User: The target is N4 gp14-like protein, and the binder is a nanobody. Each chain is numbered sequentially from its first residue.
Target sequence: METNHMVFVFGSNNAGIHGAGAALYARNNKGAEMGVGEGPTGMSYALPTKYRAHGGRLVTCHISDVAKAVQRFMDFAKEHSYMSFQVTRIGCGLAGFHDSDIAPLFQAAPDNCYFSEAWKPWLKPTAKYWGNE
Starting nanobody: QVQLQESGGGLVQAGGSLRLSCAASGRTSNIYIMGWFRQAPGTEREFVAAIGVSDLSTYYADSVKGRFTISIDKAKNTVYLQMNSLKPEDTAVYYCAALLIDDGGEEWLYWGQGTQVTVSS

Backbone model:
């Protein structure tokens, strides 16, 4: 499925310093803006999965905070039904979550959200998919 | 493991210029982005500029494009922010930032202590 018209949804750190993984790809290719750790910029949406702990280490957010950020994203997607969203495997890269931790959080997603086929075991039968990456 | 020290802040008239410096010390070899953020009283810290250490790619907030220039001296592990055509709205504490990945694959974000820039009318 071609995805070049979709908003690229990626896992971010809360300071918006997009330096590696999907965040670097989004910065280079999808208009993600340095300094913006949550929400839409260009053809991208930053969904925070890491924060700066005391001492400087970027640590994975507690799953309950990720769930809240997922809900904020889904509310945004519902309010912007004219957009289509390419949801990546949020938090399953550098943040270290398993697909089974994150994918279920998206079960109530609006129909303009498209997911990785890797998440199929945890989503509704009516869910839509952009690809397998 | 990385310390960042800003310098070069001060008081300047509108239309003037300042050059900020940020020297990195400690385990600096794994730093791959350095940059600047700023914070005025009563506001959130906002992005100003960043530079990729390896590829020298530069990034600027819209509010500073054409007026500010970021550069790096890799031999000194020092990033610079040349600020020209300064406006009163540039008044803020300017913080240096560095992002690195250590040998164990963990990401780290370091901040400096900040340097005050005040632009008077």
């Amino acid at each position: 499925m071609e995805t070049n018209h979709m908003v690229f949804v990626f896992g971010s750190n809360n300071a918006g310093i997009h330096g590696a993984g999907a965040a670097l790809y989004a910065r280079n290719n999808k208009g993600a803006e340095m300094g913006v750790g949550e929400g839409p910029t260009g053809m991208s949406y930053a969904l925070p999965t890491k924060y700066r702990a005391h001492g400087g280490r970027l640590v994975t957010c507690h799953i309950s905070d990720v769930a809240k950020a997922v809900q904020r994203f889904m509310d945004f997607a519902k309010e912007h039904s004219y957009m289509s969203f390419q949801v990546t495997r949020i938090g399953c890269g550098l943040a270290g979550f398993h697909d089974s931790d994150i994918a279920p959080l998206f079960q109530a997603a609006p129909d303009n959200c498209y997911f990785s086929e890797a998440w199929k075991p945890w989503l509704k039968p009516t869910a839509k998919y952009w690809g397998n990456e | 493991q990385v310390q960042l020290q800003e310098s070069g802040g001060g008081l300047v008239q509108a239309g003037g210029s300042l050059r900020l410096s940020c020297a990195a010390s400690g385990r600096t070899s794994n730093i791959y982005i350095m940059g600047w953020f700023r914070q005025a009283p009563g506001t959130e810290r906002e992005f100003v500029a960043a530079i990729g250490v390896s590829d020298l790619s530069t990034y600027y907030a819209d509010s500073v494009k054409g007026r500010f220039t970021i550069s790096i001296d890799k031999a000194k592990n020092t990033v610079y922010l040349q600020m020209n055509s300064l406006k009163p709205e540039d008044t803020a504490v300017y913080y240096c930032a560095a992002l690195l990945i250590d040998d164990g694959g963990e990401e780290w974000l370091y901040w400096g202590q900040g340097t005050q820039v005040t632009v008077s009318s």
Structures and binding effects here are all computed by models, so none of them should be taken as an experimental result. I'm planning to introduce three mutations in CDR3: aspartate in place of Glu107, leucine in place of Trp108 and aspartate in place of Leu109. What happens to predicted binding?

Reply: Binding is predicted to decrease, so the starting design stays the incumbent, the best so far. In it, Glu107 forms a salt bridge with the target's Lys50 and sits against Leu58 and Leu94. Trp108 covers Gly55, Gly56 and Arg57, and Leu109 fills a greasy spot between Ile17, Arg52 and Leu58. The model can't place the three new side chains reliably, so their contacts can't be read. A likely factor is the charged aspartate at 109, which suits Ile17 and Leu58 poorly, but the three mutations were not separated.

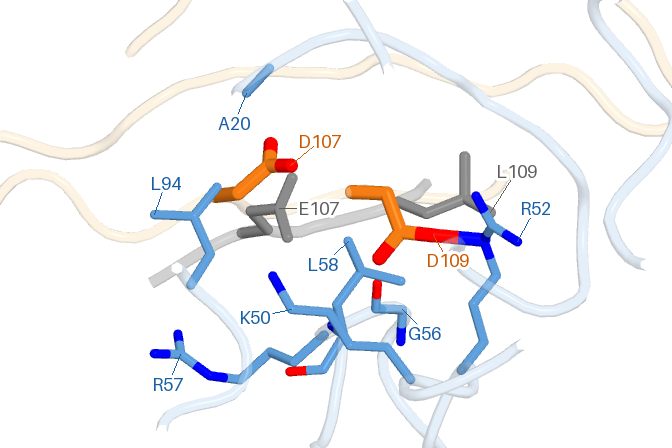
Aspartate in place of Leu109 and of Glu107, with the old side chains in gray, the new ones in orange and target residues including Lys50, Arg52 and Leu58 in blue. Throughout, dashed lines are the polar contacts of just the one model drawn; only those that persist from model to model count as bonds in the text.

User: For the variant with glutamate in place of Tyr59, valine in place of Leu99 and glutamine in place of Trp108, indicate the direction of any predicted change.

Reply: Downward: binding is predicted to deteriorate, and the incumbent is unchanged. Tyr59, in CDR2, hydrogen-bonds to the target's Arg27 and also rests on Met34. Leu99, in CDR3, touches Ile17 and Gly19, while Trp108 lies over the Gly55 to Arg57 stretch. None of the replacements gets a dependable position in the model. Valine is smaller than leucine and glutamine has no aromatic ring, so lost contact area may contribute, though the share of each mutation is unknown.

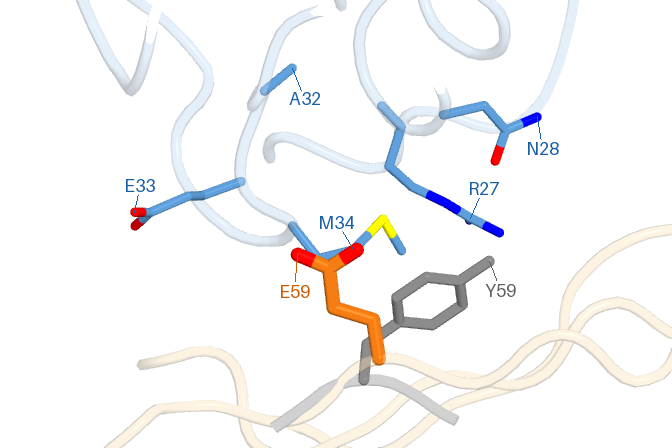
Glutamate in place of Tyr59, near the target's Arg27, Glu33 and Met34.

User: Choose one label for lysine in place of Tyr59, made alone: beneficial, detrimental or neutral.

Reply: Beneficial, by prediction. This design becomes the incumbent, so Lys59 is carried forward. The contacts don't explain the gain: tyrosine's hydrogen bond to Arg27 disappears, and lysine keeps only the contact with Met34. Lysine also shares Arg27's positive charge, which would not normally be an attraction.

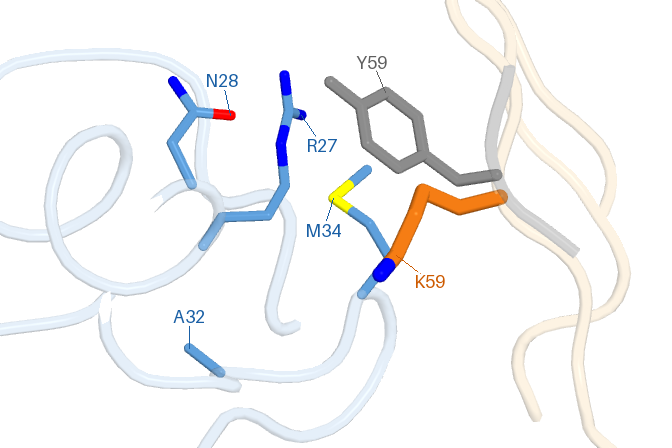
Lysine in place of Tyr59, near the target's Arg27 and Met34.

User: I'm working through a panel of designs and would appreciate your view: does phenylalanine in place of Leu99 make the binder stick better to the target?

Reply: No, predicted binding stays roughly where it was, and the incumbent keeps Leu99. In the incumbent, this CDR3 leucine touches only Ile17 on the target. The larger phenylalanine reaches Ile17, Gly19 and Leu58, but the binder's Ile33, in CDR1, lets go of Ile17. That loss may offset some of the new contact.

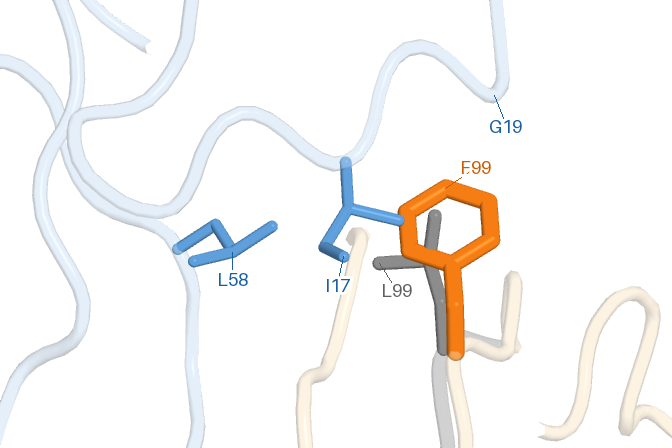
Phenylalanine in place of Leu99, beside the target's Ile17, Gly19 and Leu58.

User: Next, I'm planning lysine in place of Tyr32, tyrosine in place of Lys59 and tyrosine in place of Trp108. What happens to predicted binding?

Reply: Binding is predicted to stay put, so the incumbent stands. Tyr32, in CDR1, only grazes Gly19 and Ala20, and the lysine there finds no lasting partner. Tyr59 regains its hydrogen bond to Arg27 and its contact with Met34. Tyr108 still covers Gly56 and Arg57 but loses Gly55, as might be expected of a smaller aromatic ring. A level result for three mutations together may hide effects that cancel.

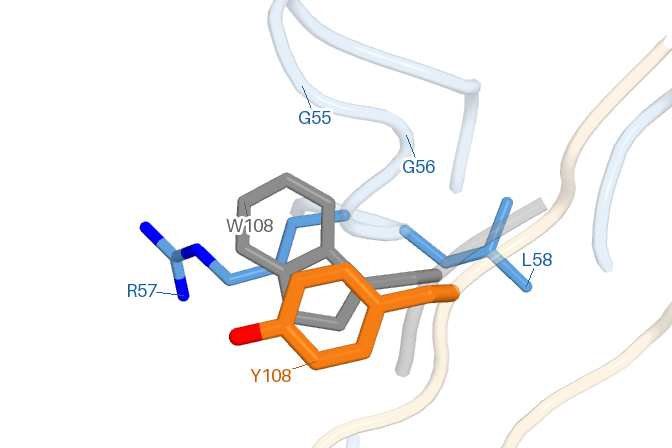
Tyrosine in place of Trp108, over the target's Gly55, Gly56 and Arg57.

User: For the valine in place of Gly52 variant, indicate the direction of any predicted change.

Reply: Downward: binding is predicted to deteriorate, and the incumbent keeps Gly52. This CDR2 glycine has no steady contact with the target, so nothing obvious is given up. Valine's position is not predicted with confidence either. The added bulk may disturb the loop while Lys59 and Leu99 are in place, but the contacts can't confirm that.

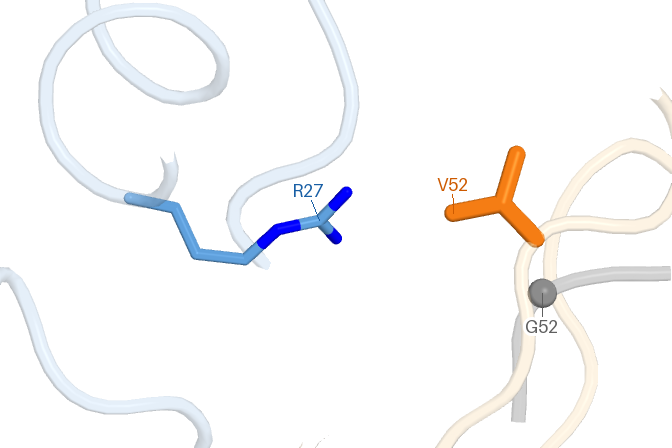
Valine in place of Gly52, near the target's Arg27.

User: Choose one label for this set: valine in place of Gly52, tyrosine in place of Lys59 and phenylalanine in place of Leu99.

Reply: Beneficial, and by a large predicted margin. All three mutations are carried forward, so the incumbent now has Val52, Tyr59 and Phe99. Val52 just brushes Arg27. Tyr59 hydrogen-bonds to Arg27 again and rests on it and Met34, while Phe99 spans Ile17, Gly19 and Leu58. Two contacts go: Ile33 with Ile17, and the framework residue Phe37 with Gly35. Valine alone was predicted to hurt and phenylalanine alone to change little, so the gain appears to depend on the combination. Which pairing matters is not resolved.

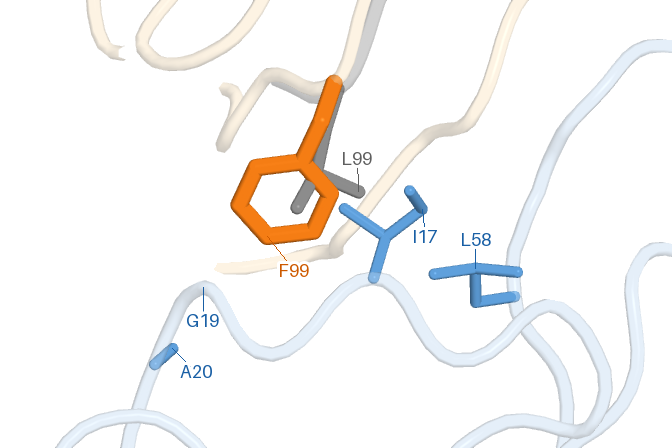
Phenylalanine in place of Leu99, alongside the target's Ile17, Gly19 and Leu58.

User: Does lysine in place of Ser57 make the binder stick better to the target, by prediction?

Reply: No, binding is expected to stay roughly where it was, and the incumbent is unchanged. Ser57 is in CDR2 but has no steady contact with the target, and neither does the lysine. With no partner within reach, the new charge probably has little to act on.

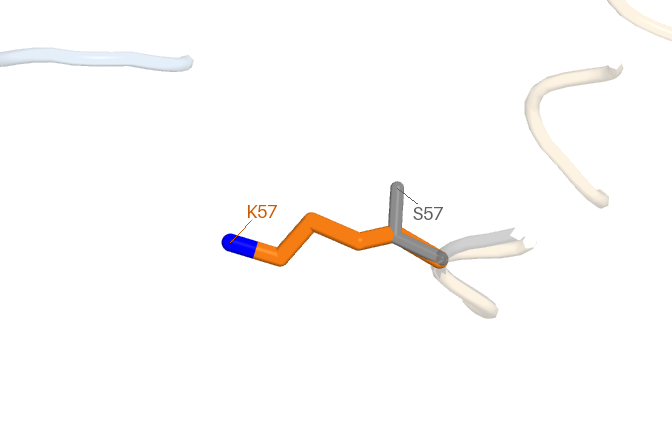
Lysine in place of Ser57, with no target residue close enough to be drawn.

User: I'm planning to introduce aspartate in place of Ser29. What happens to predicted binding?

Reply: Binding is predicted to stay put, and the incumbent keeps Ser29. This CDR1 position also lies away from the target, and no steady contact forms before or after the change. A negative charge here seems to be too remote to matter much.

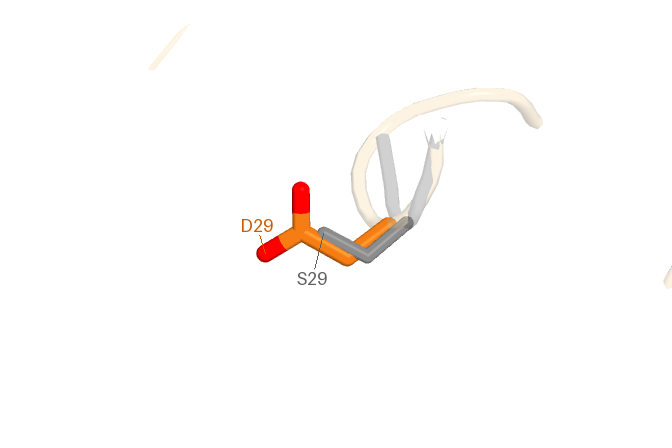
Aspartate in place of Ser29, with no target residue close enough to be drawn.

User: For the variant with glutamate in place of Tyr59, leucine in place of Phe99 and arginine in place of Glu106, indicate the direction of any predicted change.

Reply: Downward, and steeply: binding is predicted to be far worse. The incumbent stays. Glu59 keeps Met34 but loses Arg27, and Leu99 shrinks back to Ile17 alone. In CDR3, Glu106 had a salt bridge with the target's Arg57; arginine puts like charge beside it instead. New contacts from Tyr32 to Gly19 and from Phe37 to Gly35 don't rescue the design, and Phe47 loses Gly35. The charge reversal at 106 is a plausible contributor, but the drop belongs to the set.

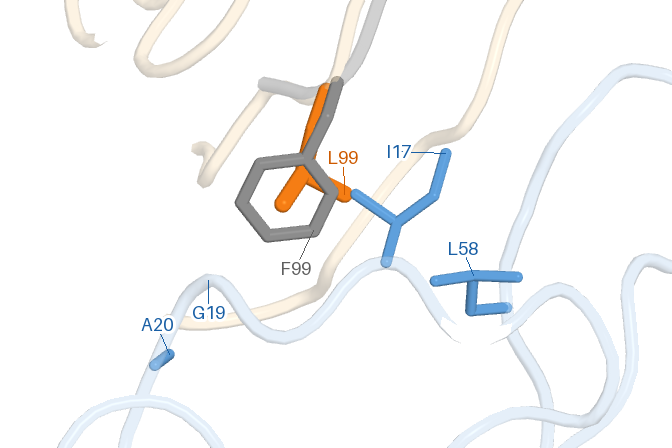
Leucine in place of Phe99, near the target's Ile17, Gly19 and Leu58.

User: Choose one label for tyrosine in place of Phe99.

Reply: Beneficial, by prediction. The design becomes the incumbent, with Tyr99 joining Val52 and Tyr59. Tyrosine keeps phenylalanine's contacts with Ile17, Gly19 and Leu58. The two differ by a hydroxyl group, but no new partner for it appears, so the contacts don't account for the improvement.

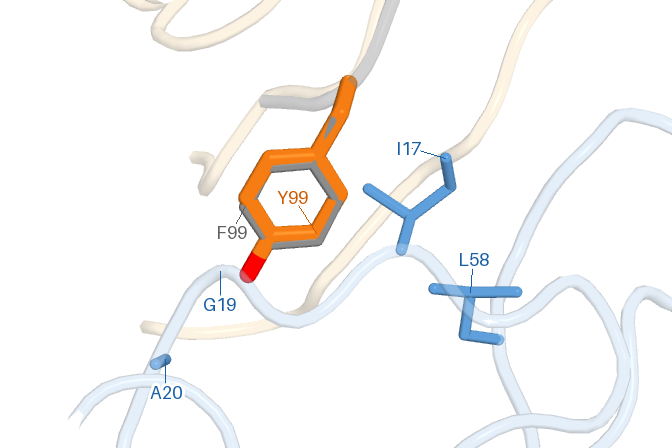
Tyrosine in place of Phe99, against the target's Ile17, Gly19 and Leu58.

User: Does threonine in place of Tyr99 make the binder stick better, by prediction?

Reply: No, it is predicted to make binding far worse, and Tyr99 stays. Tyrosine bridges Ile17, Gly19 and Leu58, whereas threonine's position can't be modelled with confidence. Threonine is small and has no ring, so it probably leaves much of that surface uncovered.

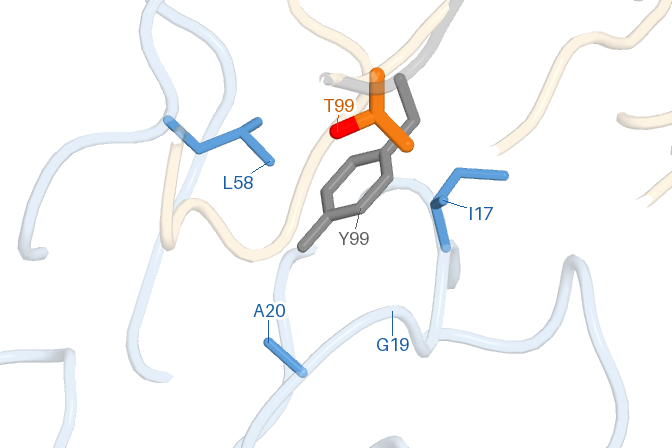
Threonine in place of Tyr99, laid onto the incumbent's pose near the target's Ile17, Gly19 and Leu58.

User: I'm planning to introduce histidine in place of Tyr99. What happens to predicted binding?

Reply: Binding is predicted to decrease sharply, so the incumbent is kept. Histidine still touches Ile17 and Gly19 but no longer reaches Leu58. It is aromatic, but smaller and more polar than tyrosine, which may suit this largely greasy patch less well.

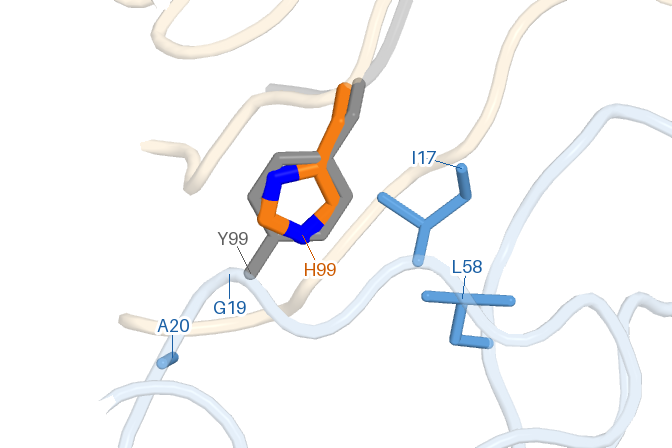
Histidine in place of Tyr99, near the target's Ile17, Gly19 and Leu58.

User: For the variant with leucine in place of Ile101, serine in place of Glu106 and alanine in place of Leu109, all in CDR3, indicate the direction of any predicted change.

Reply: Downward, by a large predicted margin, and the incumbent stays. Ile101 only skims Ala20, and leucine loses even that. Ser106 keeps a hydrogen bond to Arg57 but not the salt bridge. Ala109 retains the backbone hydrogen bonds to Arg52 and Gly56, yet its short side chain gives up Ile17 and Leu58. Elsewhere, Tyr32 gains Gly19 and Ile33 gains Ile17, while Tyr99 loses Gly19. The lost charge pairing and the lost bulk are both reasonable suspects, but this design can't separate them.

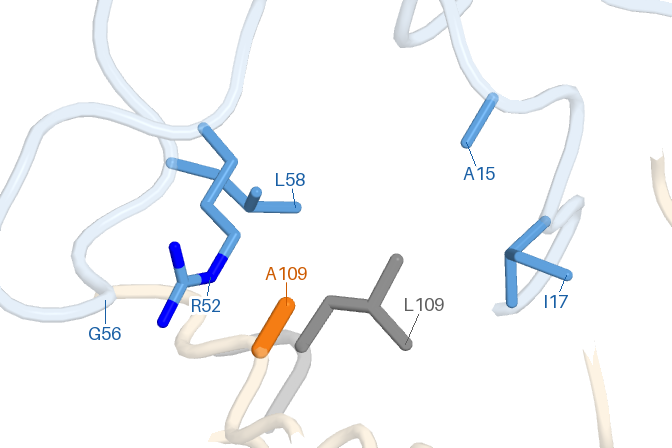
Alanine in place of Leu109, near the target's Ile17, Arg52, Gly56 and Leu58.

User: Choose one label for serine in place of Leu109, made alone.

Reply: Detrimental, and strongly so by prediction. The incumbent keeps Leu109, which rests on Ile17, Arg52 and Leu58 while its backbone hydrogen-bonds to Arg52 and Gly56. Serine's position is uncertain in the model. Being small and polar, it probably can't replace leucine's greasy contact.

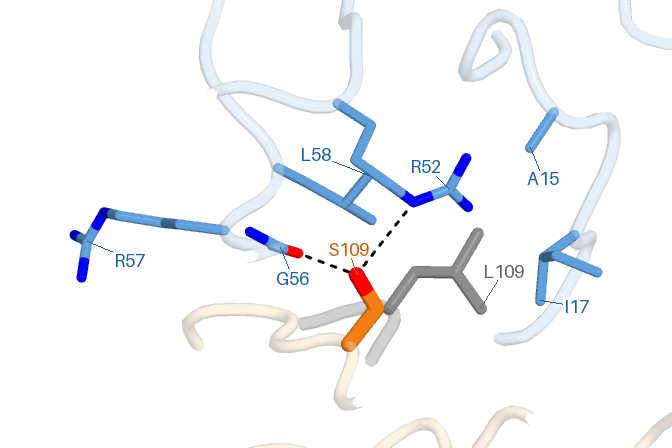
Serine in place of Leu109, near the target's Ile17, Arg52 and Leu58.

User: That was the last design. Which one is best overall, and what does this target want from a binder?

Reply: The best is the last incumbent, which differs from the start by valine in place of Gly52 and tyrosine in place of Leu99. It is predicted to bind far better than the starting design.
Final nanobody: QVQLQESGGGLVQAGGSLRLSCAASGRTSNIYIMGWFRQAPGTEREFVAAIVVSDLSTYYADSVKGRFTISIDKAKNTVYLQMNSLKPEDTAVYYCAAYLIDDGGEEWLYWGQGTQVTVSS

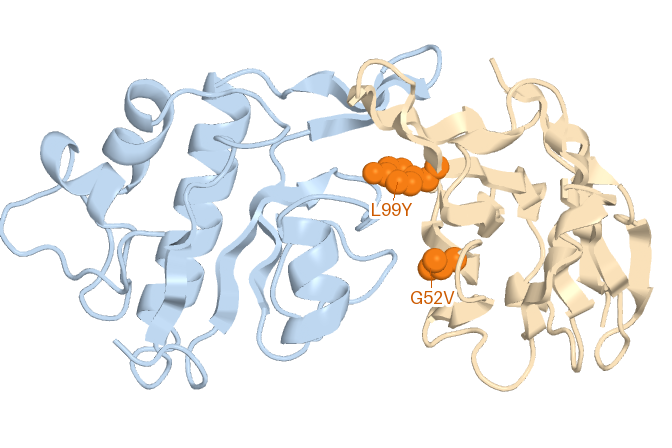
The whole final complex, with the target in pale blue, the binder in pale orange and the changed side chains, Val52 and Tyr99, as orange spheres.

The predictions favor a CDR3 that combines greasy bulk with negative charge. Position 109 needs a side chain like leucine to fill the space by Ile17, Arg52 and Leu58. Serine alone was predicted to be very costly, and aspartate and alanine appeared only in losing sets. Position 99 favors a large aromatic that reaches Ile17, Gly19 and Leu58: tyrosine is preferred to phenylalanine, while threonine and histidine are to be avoided.

Glu106 and Glu107 pair with the target's Arg57 and Lys50, so acids make sense there. Arginine or serine at 106, and even the shorter aspartate at 107, came only in losing combinations, so their separate costs are unknown. At 108, a broad aromatic suits the Gly55 to Arg57 stretch; tyrosine was tolerated within a mixed set, whereas leucine and glutamine appeared in losing ones.

In CDR2, Tyr59 engages Arg27 and Met34 in the best design. Lysine did improve the starting design, so tyrosine is not the only option, but glutamate featured in two losing sets. Val52 calls for caution: it was harmful alone and helpful only alongside Tyr59 and Phe99. Positions 29 and 57 lie away from the target, and the charges tried there changed little.